The starting design is an antibody Fv that sits against the strands and adjoining loops of a bacterial ribosomal subunit interface protein.

Target: MKIVYYLKNLKNLPQGVVDFIKRKSKKLEKIEEKEGEGILEIELRKDKETKEKSGIYKVKVIFDTPKRTANIIWGFGKNFYQAINDAFKKLYRSLRR

Starting design: VH: EVQLVESGGGLVQPGKSLKLSCEASGFSFSLHFMHWVRQAPGRGLESVAYISRLGANPKYADAVKGRFTVSRDNAKNLLFLQMNILKSEDTAMYYCARFKTEDGYWGQGTMVTVSS VL: DIQMTQSPSSLPASLGDRVTINCQASQDISDFVNWYQQKPGKAPKLLIYYASHLEDGVPSRFSGSGSGRDSSFTISSLESEDIGSYYCQQTIELFYTFGPGTKLEIK

Computed backbone of the complex, before any changes:
């Protein structure tokens, strides 16, 4: 599985965040066994805080294989770990059909 | 800069075929999902088709299933729409698009007119 | 496919008015909805993504909300530059479908 990272409004990608993403993505390997090597796109973004906005940490997840079209999933949270967890929970729900 | 340039539109009689092309530049074309969207004169936006990065499992609007085929050539940065068995209701401006959640790039459109 | 509906289809309004446009999906789309503005002769422009998040550079008078099948788009105080057509778009499925549009006009 190829994992592609994009950073928005961030200087670098902390290794702890990378390790967490890799752990959360492990279940995708079962899909790859059936569908071929996939592409997992991860975008990490910190938006400017606004009066109306909850959760300024954002993670976009896109996963596609040679046999499956991607779903676009956003996760949100007070930190990247919450946002990543939110995104992967939604991703796995969408991949179940 | 991102550019999408559609071509191949024109006037055509019902029942005939037309092939639209879209040339992409200014981004890594093979890393992006590509879309065709149409807009009939005075009407709203209608998604026609999309194709994934790896070309698998294209999706179509019900109105065009079985008549239209989307394809891509990642080596040449080209997106295509083969339109067969054209009907008057297919008359529209056809846009090539690259959609992302936080942005969307559209070409200028190419006009397709289906008239007897 | 997910069908999107939109109300009203045409909206005459006065400068300074609070304007609200509603959108409904044929199934639960959670908060996976975007809003576009289209000026005559131009390509659509993304204003709001993921129901409530403003695109960079979009004025704060624009806002949105949505969950389940229902979403809405609001301009808190209409300005002359806001005239055009507005479209909702579901983004839960990659076959991005649009609402039929709302034409916003100054009366």
């Amino acid at each position: 599985m190829k994992i592609v990272y994009y950073l928005k409004n961030l200087k670098n990608l902390p290794q702890g965040v990378v390790d967490f993403i890799k752990r959360k993505s492990k279940k995708l390997e079962k899909i790859e066994e059936k569908e071929g090597e996939g592409i997992l796109e991860i975008e990490l973004r910190k938006d400017k805080e606004t009066k109306e906005k909850s959760g300024i940490y954002k993670v976009k997840v896109i996963f596609d294989t040679p046999k499956r079209t991607a779903n676009i999933i956003w996760g949100f949270g007070k930190n990247f770990y919450q946002a990543i967890n939110d995104a992967f929970k939604k991703l796995y729900r969408s991949l179940r059909r | 800069e991102v550019q999408l340039v559609e071509s191949g539109g024109g006037l055509v009689q019902p029942g005939k075929s037309l092939k639209l092309s879209c040339e992409a530049s200014g981004f890594s074309f093979s890393l992006h999902f590509m879309h065709w969207v149409r807009q009939a004169p005075g009407r709203g936006l209608e998604s026609v088709a999309y194709i994934s990065r790896l070309g698998a499992n294209p999706k179509y609007a019900d109105a065009v299933k079985g008549r239209f085929t989307v394809s891509r050539d990642n080596a040449k940065n080209l997106l295509f729409l083969q339109m067969n068995i054209l009907k008057s209701e297919d008359t529209a401006m056809y846009y090539c698009a690259r959609f992302k959640t936080e942005d969307g790039y559209w070409g200028q459109g190419t006009m397709v007119t289906v008239s007897s | 496919d997910i069908q999107m509906t939109q109300s009203p289809s045409s909206l005459p309004a006065s400068l300074g008015d609070r304007v609200t446009i509603n959108c409904q999906a044929s199934q639960d789309i959670s908060d996976f909805v975007n809003w576009y503005q289209q000026k005559p002769g131009k390509a659509p422009k993304l204003l709001i993504y993921y129901a409530s998040h403003l695109e960079d550079g979009v004025p704060s008078r624009f806002s949105g909300s949505g969950s389940g099948r229902d979403s809405s788009f609001t301009i808190s105080s209409l300005e002359s530059e806001d005239i055009g057509s507005y479209y909702c778009q579901q983004t839960i499925e990659l076959f991005y479908t649009f609402g039929p549009g709302t034409k916003l006009e100054i009366k």

Every structure and outcome here reflects a computed view of the interface rather than a laboratory measurement. Residues are numbered sequentially along each chain, not by an antibody convention.

Heavy-chain Arg53 forms salt bridges with target Glu41 and Asp64, while its neighbors in CDR-H2 lie along the target loop from Thr65 to Thr69. The light chain rests on target Asn71, Ile72 and Trp74. Each step edits the best design so far, called the incumbent.

## Step 1: Light-chain Tyr50 and Leu94

The light chain receives aspartate in place of Tyr50, which lies against target Trp74, and valine in place of Leu94, which touches target Asn71 and Ile72. Predicted affinity hardly moves, and neither edit is kept. The aspartate pairs with target Arg45 and the valine retains only Ile72, so a new salt bridge may offset lost packing.

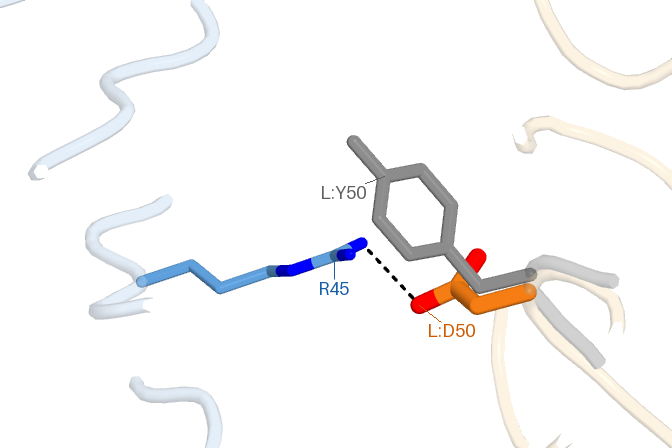
Aspartate (orange) in place of light-chain Tyr50 (gray, overlaid from the old design), with target Arg45 (blue). Dashes in these pictures mark polar contacts in a single prediction; the text goes by what most predictions agree on, which may be fewer bonds.

## Step 2: Light-chain Tyr50

Asparagine in place of light-chain Tyr50 removes the ring beside target Trp74. The edit is predicted to be harmless, but the incumbent stays. Asparagine leans on target Arg45, and the backbone of heavy-chain Asn57 gains a hydrogen bond to target Thr69, perhaps in compensation.

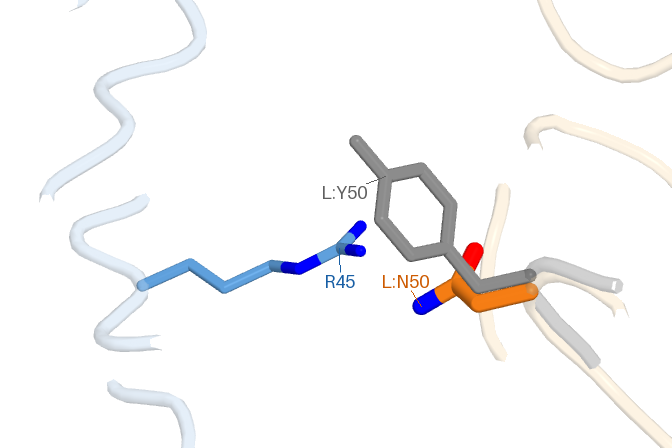
Asparagine in place of light-chain Tyr50, with target Arg45.

## Step 3: Heavy-chain Thr101 and light-chain Ile92

This step combines serine in place of heavy-chain Thr101, which contacts target Trp74, with tyrosine in place of light-chain Ile92, which grazes target Asn71. The result is expected to be a stronger binder and becomes the incumbent.

The serine makes only faint contact, while the tyrosine lies against target Trp74 and forms a backbone hydrogen bond with it. Light-chain Ser30 also gains a hydrogen bond to target Lys58. An aromatic partner plausibly suits the tryptophan, though neither edit can be credited alone.

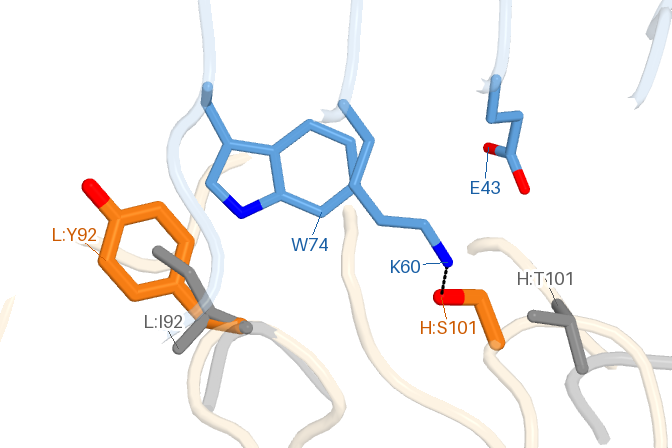
Serine in place of heavy-chain Thr101 and tyrosine in place of light-chain Ile92, with target Glu43, Lys60 and Trp74.

## Step 4: Light-chain Leu94

Isoleucine in place of light-chain Leu94 reshapes the side chain touching target Asn71 and Ile72. Predicted affinity falls, so leucine stays. Only the Ile72 contact survives, and heavy-chain Ala56 loses its backbone hydrogen bond to target Thr69. Branching near the backbone may fit less well, although valine was tolerated alongside another edit in step 1.

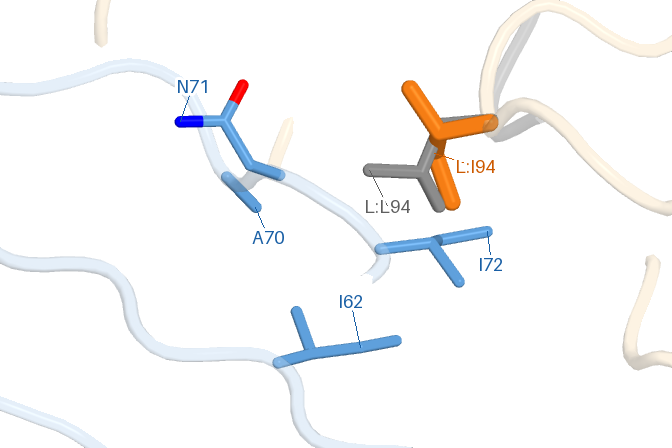
Isoleucine in place of light-chain Leu94, with target Asn71 and Ile72.

## Step 5: Heavy-chain Leu54

Next comes glutamate in place of heavy-chain Leu54, which nestles against target Ile39, Thr65 and Pro66. The calculation disfavors it, and it is dropped. Glutamate reaches the latter two but loses Ile39, probably because a carboxylate is a poor partner for a nonpolar side chain.

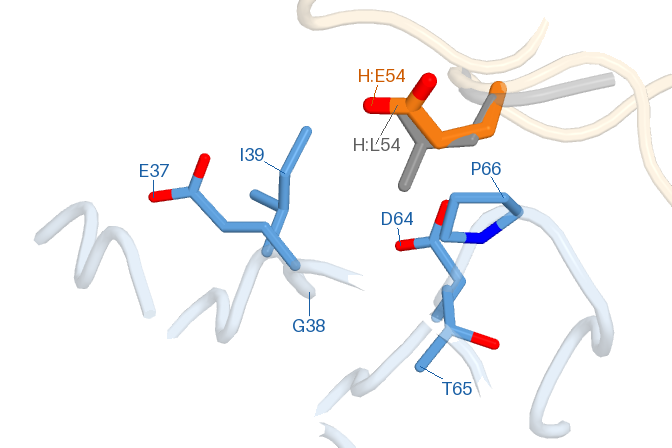
Glutamate in place of heavy-chain Leu54, with target Ile39, Thr65 and Pro66.

## Step 6: Heavy-chain Arg53 and light-chain Tyr50

Leucine in place of heavy-chain Arg53 accompanies valine in place of light-chain Tyr50. The arginine touches target Ile39 and bridges to Glu41 and Asp64; the tyrosine now contacts target Lys8 and Arg45 and hydrogen-bonds to Glu43. The pair is predicted to destabilize the complex severely and is discarded. The binder cannot be placed reliably, so its contacts are unknown. Losing the salt bridges is a plausible cause, but the edits cannot be separated.

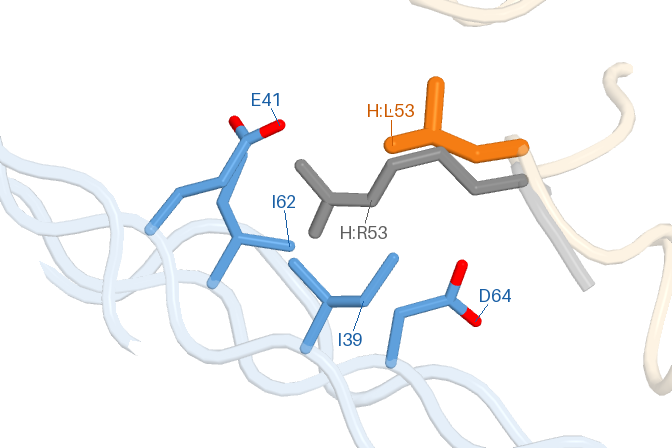
Leucine in place of heavy-chain Arg53, with target Ile39, Glu41 and Asp64.

## Step 7: Heavy-chain Asn57

Methionine in place of heavy-chain Asn57 removes a hydrogen bond to the backbone of target Lys67. The calculation shows no clear preference, and asparagine remains. Methionine lies along target Arg68 and Thr69, with a backbone hydrogen bond to the latter. Losses elsewhere may cancel this gain: heavy-chain Lys100 parts from target Glu41, and light-chain Ser30 from target Lys58.

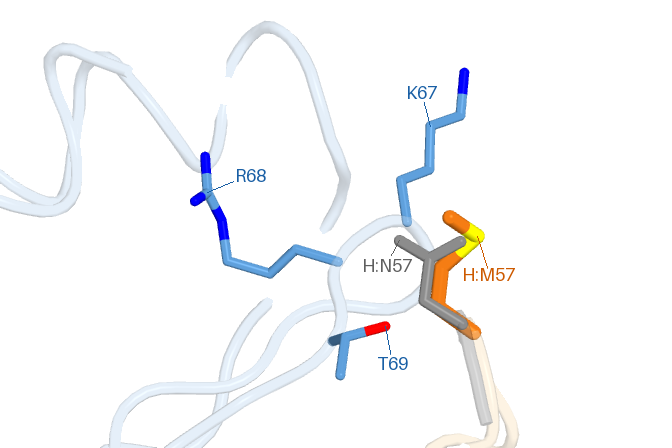
Methionine in place of heavy-chain Asn57, with target Lys67, Arg68 and Thr69.

## Step 8: Light-chain Phe32

Tryptophan in place of light-chain Phe32 enlarges a ring that meets target Trp74. Predicted affinity is about level, leaving the incumbent unchanged. The new ring also reaches target Lys58 and Phe76, and heavy-chain Lys100 settles against target Tyr6. Why these additions bring no benefit is unclear.

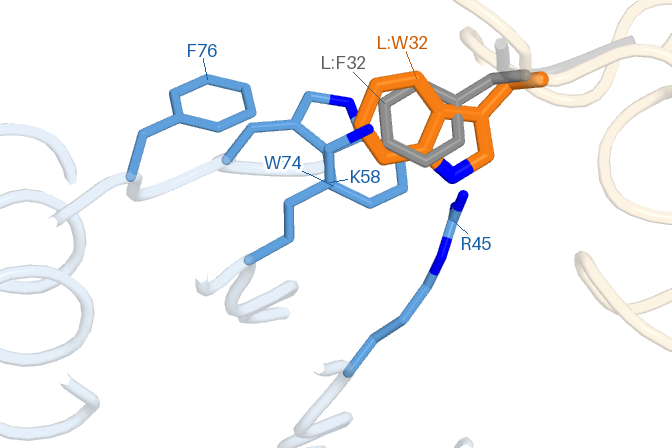
Tryptophan in place of light-chain Phe32, with target Lys58, Trp74 and Phe76.

## Step 9: Light-chain Tyr50

Arginine in place of light-chain Tyr50 changes the partner of target Lys8, Glu43 and Arg45. This variant is expected to be a weaker binder and is set aside. The arginine sits near target Arg45 and Lys58, suggesting a repulsion that asparagine and aspartate avoid. Hydrogen bonds also vanish between heavy-chain Lys100 and target Tyr6, and between light-chain Tyr92 and target Trp74.

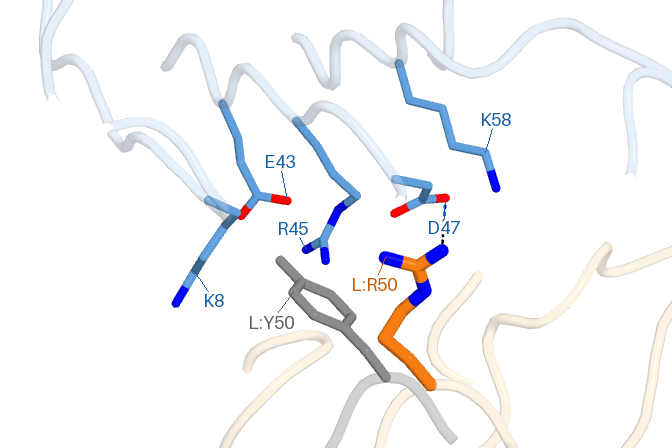
Arginine in place of light-chain Tyr50, with target Glu43, Arg45 and Lys58.

## Step 10: Light-chain His53

The edit is tyrosine in place of light-chain His53, which has no consistent contact with the target. Predicted affinity rises, and the edit is carried forward. Tyrosine rests against target Lys8 and hydrogen-bonds to Asn9, so its greater reach appears to extend the interface.

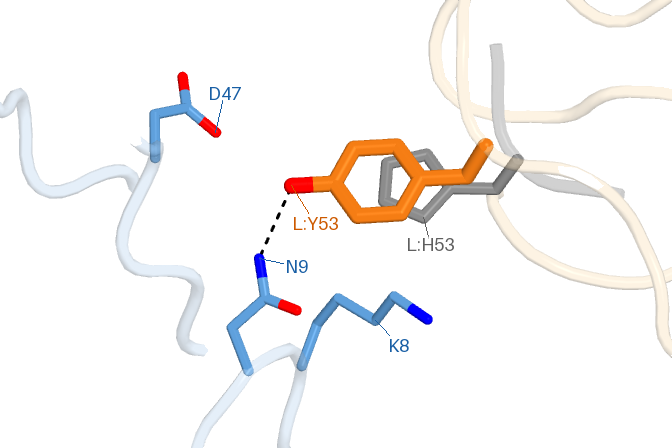
Tyrosine in place of light-chain His53, with target Lys8, Asn9 and Asp47.

## Step 11: Light-chain Phe32

Tyrosine in place of light-chain Phe32 adds a hydroxyl to a ring now touching target Lys58, Trp74 and Phe76. The change is predicted to be neutral and is not adopted. Tyrosine keeps Trp74 and hydrogen-bonds to target Arg45, apparently an even trade for the other contacts.

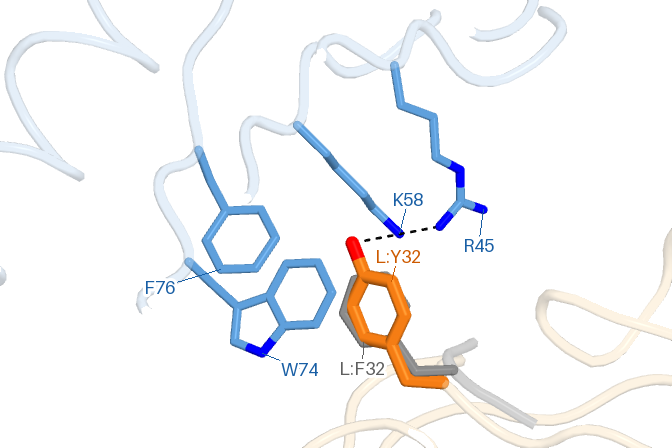
Tyrosine in place of light-chain Phe32, with target Arg45 and Trp74.

## Step 12: Heavy-chain Ser52

With tyrosine in place of heavy-chain Ser52, a ring succeeds the small residue beside target Asp64. Predicted affinity falls sharply, and serine is retained. Tyrosine contacts target Asp64, Thr69 and Ala70, hydrogen-bonding to the alanine's backbone. However, heavy-chain Ala56 loses target Lys67 and Arg68, and light-chain Phe32 loses target Lys58. The added bulk probably disturbs how the binder is seated.

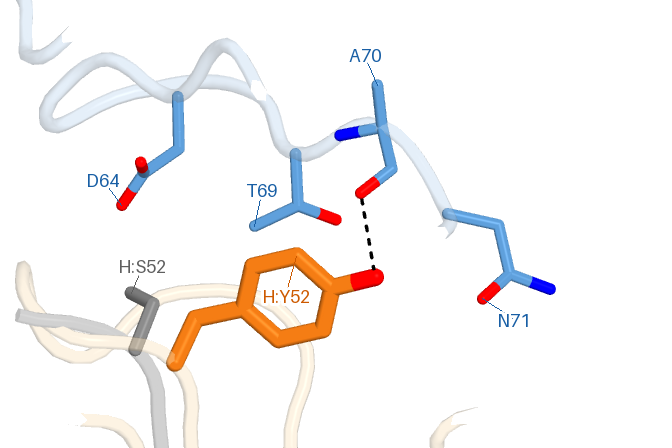
Tyrosine in place of heavy-chain Ser52, with target Asp64, Thr69 and Ala70.

## Step 13: Heavy-chain Leu54

Phenylalanine in place of heavy-chain Leu54 alters the contact with target Ile39, Thr65 and Pro66. It is predicted to stabilize the complex and joins the incumbent. The ring keeps those partners and adds target Gly38 and Asp64, although heavy-chain Ser52 slips off that aspartate. A broader nonpolar face likely covers this patch more fully.

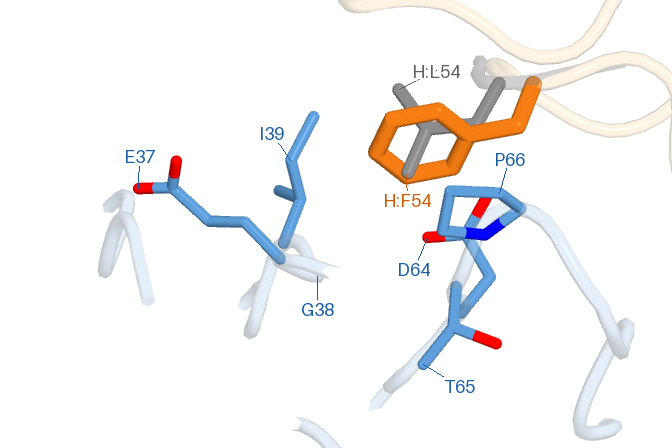
Phenylalanine in place of heavy-chain Leu54, with target Gly38, Ile39 and Asp64 to Pro66.

## Step 14: Heavy-chain Phe54

Valine in place of heavy-chain Phe54 puts a smaller side chain on the same patch. The calculation strongly disfavors it, so phenylalanine stays. Valine only brushes the surface, and heavy-chain Arg53 and Ala56 lose some packing. Contacts gained elsewhere do not appear to make up for its short reach.

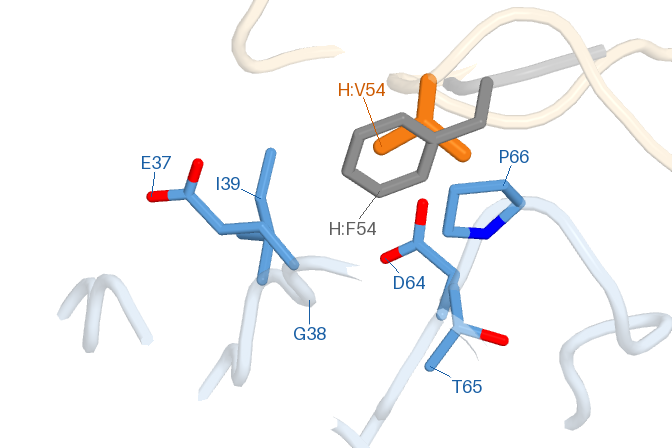
Valine in place of heavy-chain Phe54, with target Ile39 and Asp64 to Pro66.

## Step 15: Heavy-chain Ser52 and light-chain Leu94

Arginine in place of heavy-chain Ser52, now against target Thr69, is paired with isoleucine in place of light-chain Leu94, against target Asn71 and Ile72. Together they are predicted to be very harmful, and both are rejected.

The arginine forms a salt bridge with target Asp64, but heavy-chain Arg53 loses its packing and backbone hydrogen bond there. The isoleucine again misses target Asn71. Crowding at heavy-chain position 52 would agree with step 12, though isoleucine, unfavorable alone, may share the blame.

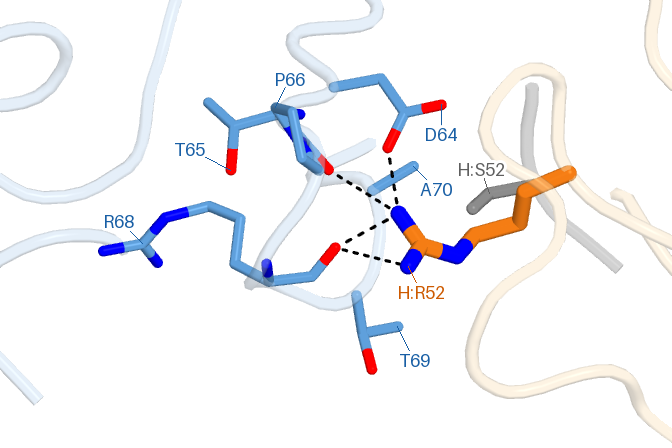
Arginine in place of heavy-chain Ser52, with target Asp64 and Thr69.

## Step 16: Heavy-chain Phe33

Leucine in place of heavy-chain Phe33 removes a ring lying on target Ile62 and Asp64. The edit is favored by the calculation and is kept. Leucine itself scarcely reaches the target. Elsewhere in the heavy chain, Leu31 meets target Lys2, Ser52 regains target Asp64, and Arg53 hydrogen-bonds to the backbone of target Ile62. The smaller residue may let its neighbors settle closer.

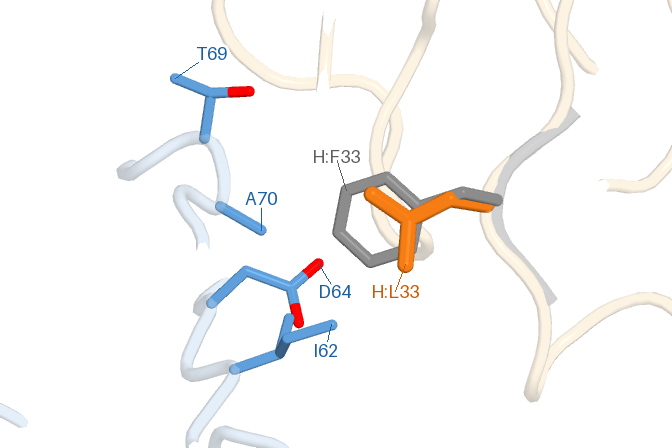
Leucine in place of heavy-chain Phe33, with target Ile62, Asp64 and Ala70.

## Step 17: Heavy-chain Lys100

Tyrosine in place of heavy-chain Lys100 replaces a residue that touches and hydrogen-bonds to target Tyr6. Predicted affinity is essentially unchanged, and lysine remains. Tyrosine still lies against Tyr6 but hydrogen-bonds to target Glu43 instead, perhaps an equivalent exchange.

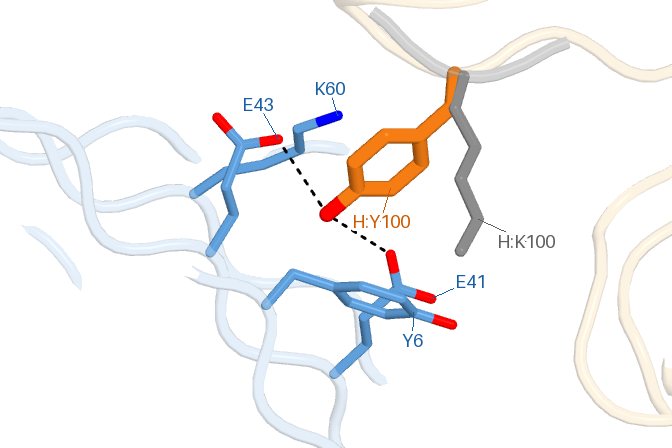
Tyrosine in place of heavy-chain Lys100, with target Tyr6 and Glu43.

## The resulting design

The best design carries heavy-chain Leu33, Phe54 and Ser101 with light-chain Tyr53 and Tyr92. It is expected to be a much stronger binder than the starting design, and its interface is modelled with confidence.

Final design: VH: EVQLVESGGGLVQPGKSLKLSCEASGFSFSLHLMHWVRQAPGRGLESVAYISRFGANPKYADAVKGRFTVSRDNAKNLLFLQMNILKSEDTAMYYCARFKSEDGYWGQGTMVTVSS VL: DIQMTQSPSSLPASLGDRVTINCQASQDISDFVNWYQQKPGKAPKLLIYYASYLEDGVPSRFSGSGSGRDSSFTISSLESEDIGSYYCQQTYELFYTFGPGTKLEIK

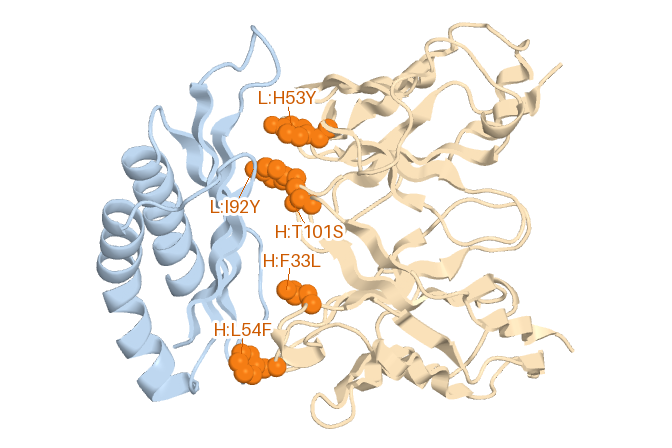
The final complex, with the target pale blue, the binder pale orange and the changed side chains as orange spheres.

In the heavy chain, the predictions favor a closely seated CDR-H2: a small residue at position 52, arginine at 53 facing target Glu41 and Asp64, and a broad hydrophobic ring at 54 over target Ile39 and Pro66. Leucine is preferred to phenylalanine at position 33, apparently because it leaves room for this fit.

In the light chain, they favor aromatic residues at positions 32 and 92 around target Trp74, though Tyr92 was introduced only together with heavy-chain Ser101. Tyrosine at light-chain position 53 reaches target Asn9 and Asp47, leucine at 94 covers target Ala70 to Ile72, and light-chain Asp31 pairs with target Arg45 and Lys58.

The predictions argue against bulk at heavy-chain position 52, a short or acidic side chain at heavy-chain 54, isoleucine at light-chain 94 and positive charge at light-chain 50. They also suggest judging each new contact by what it costs the rest of the interface.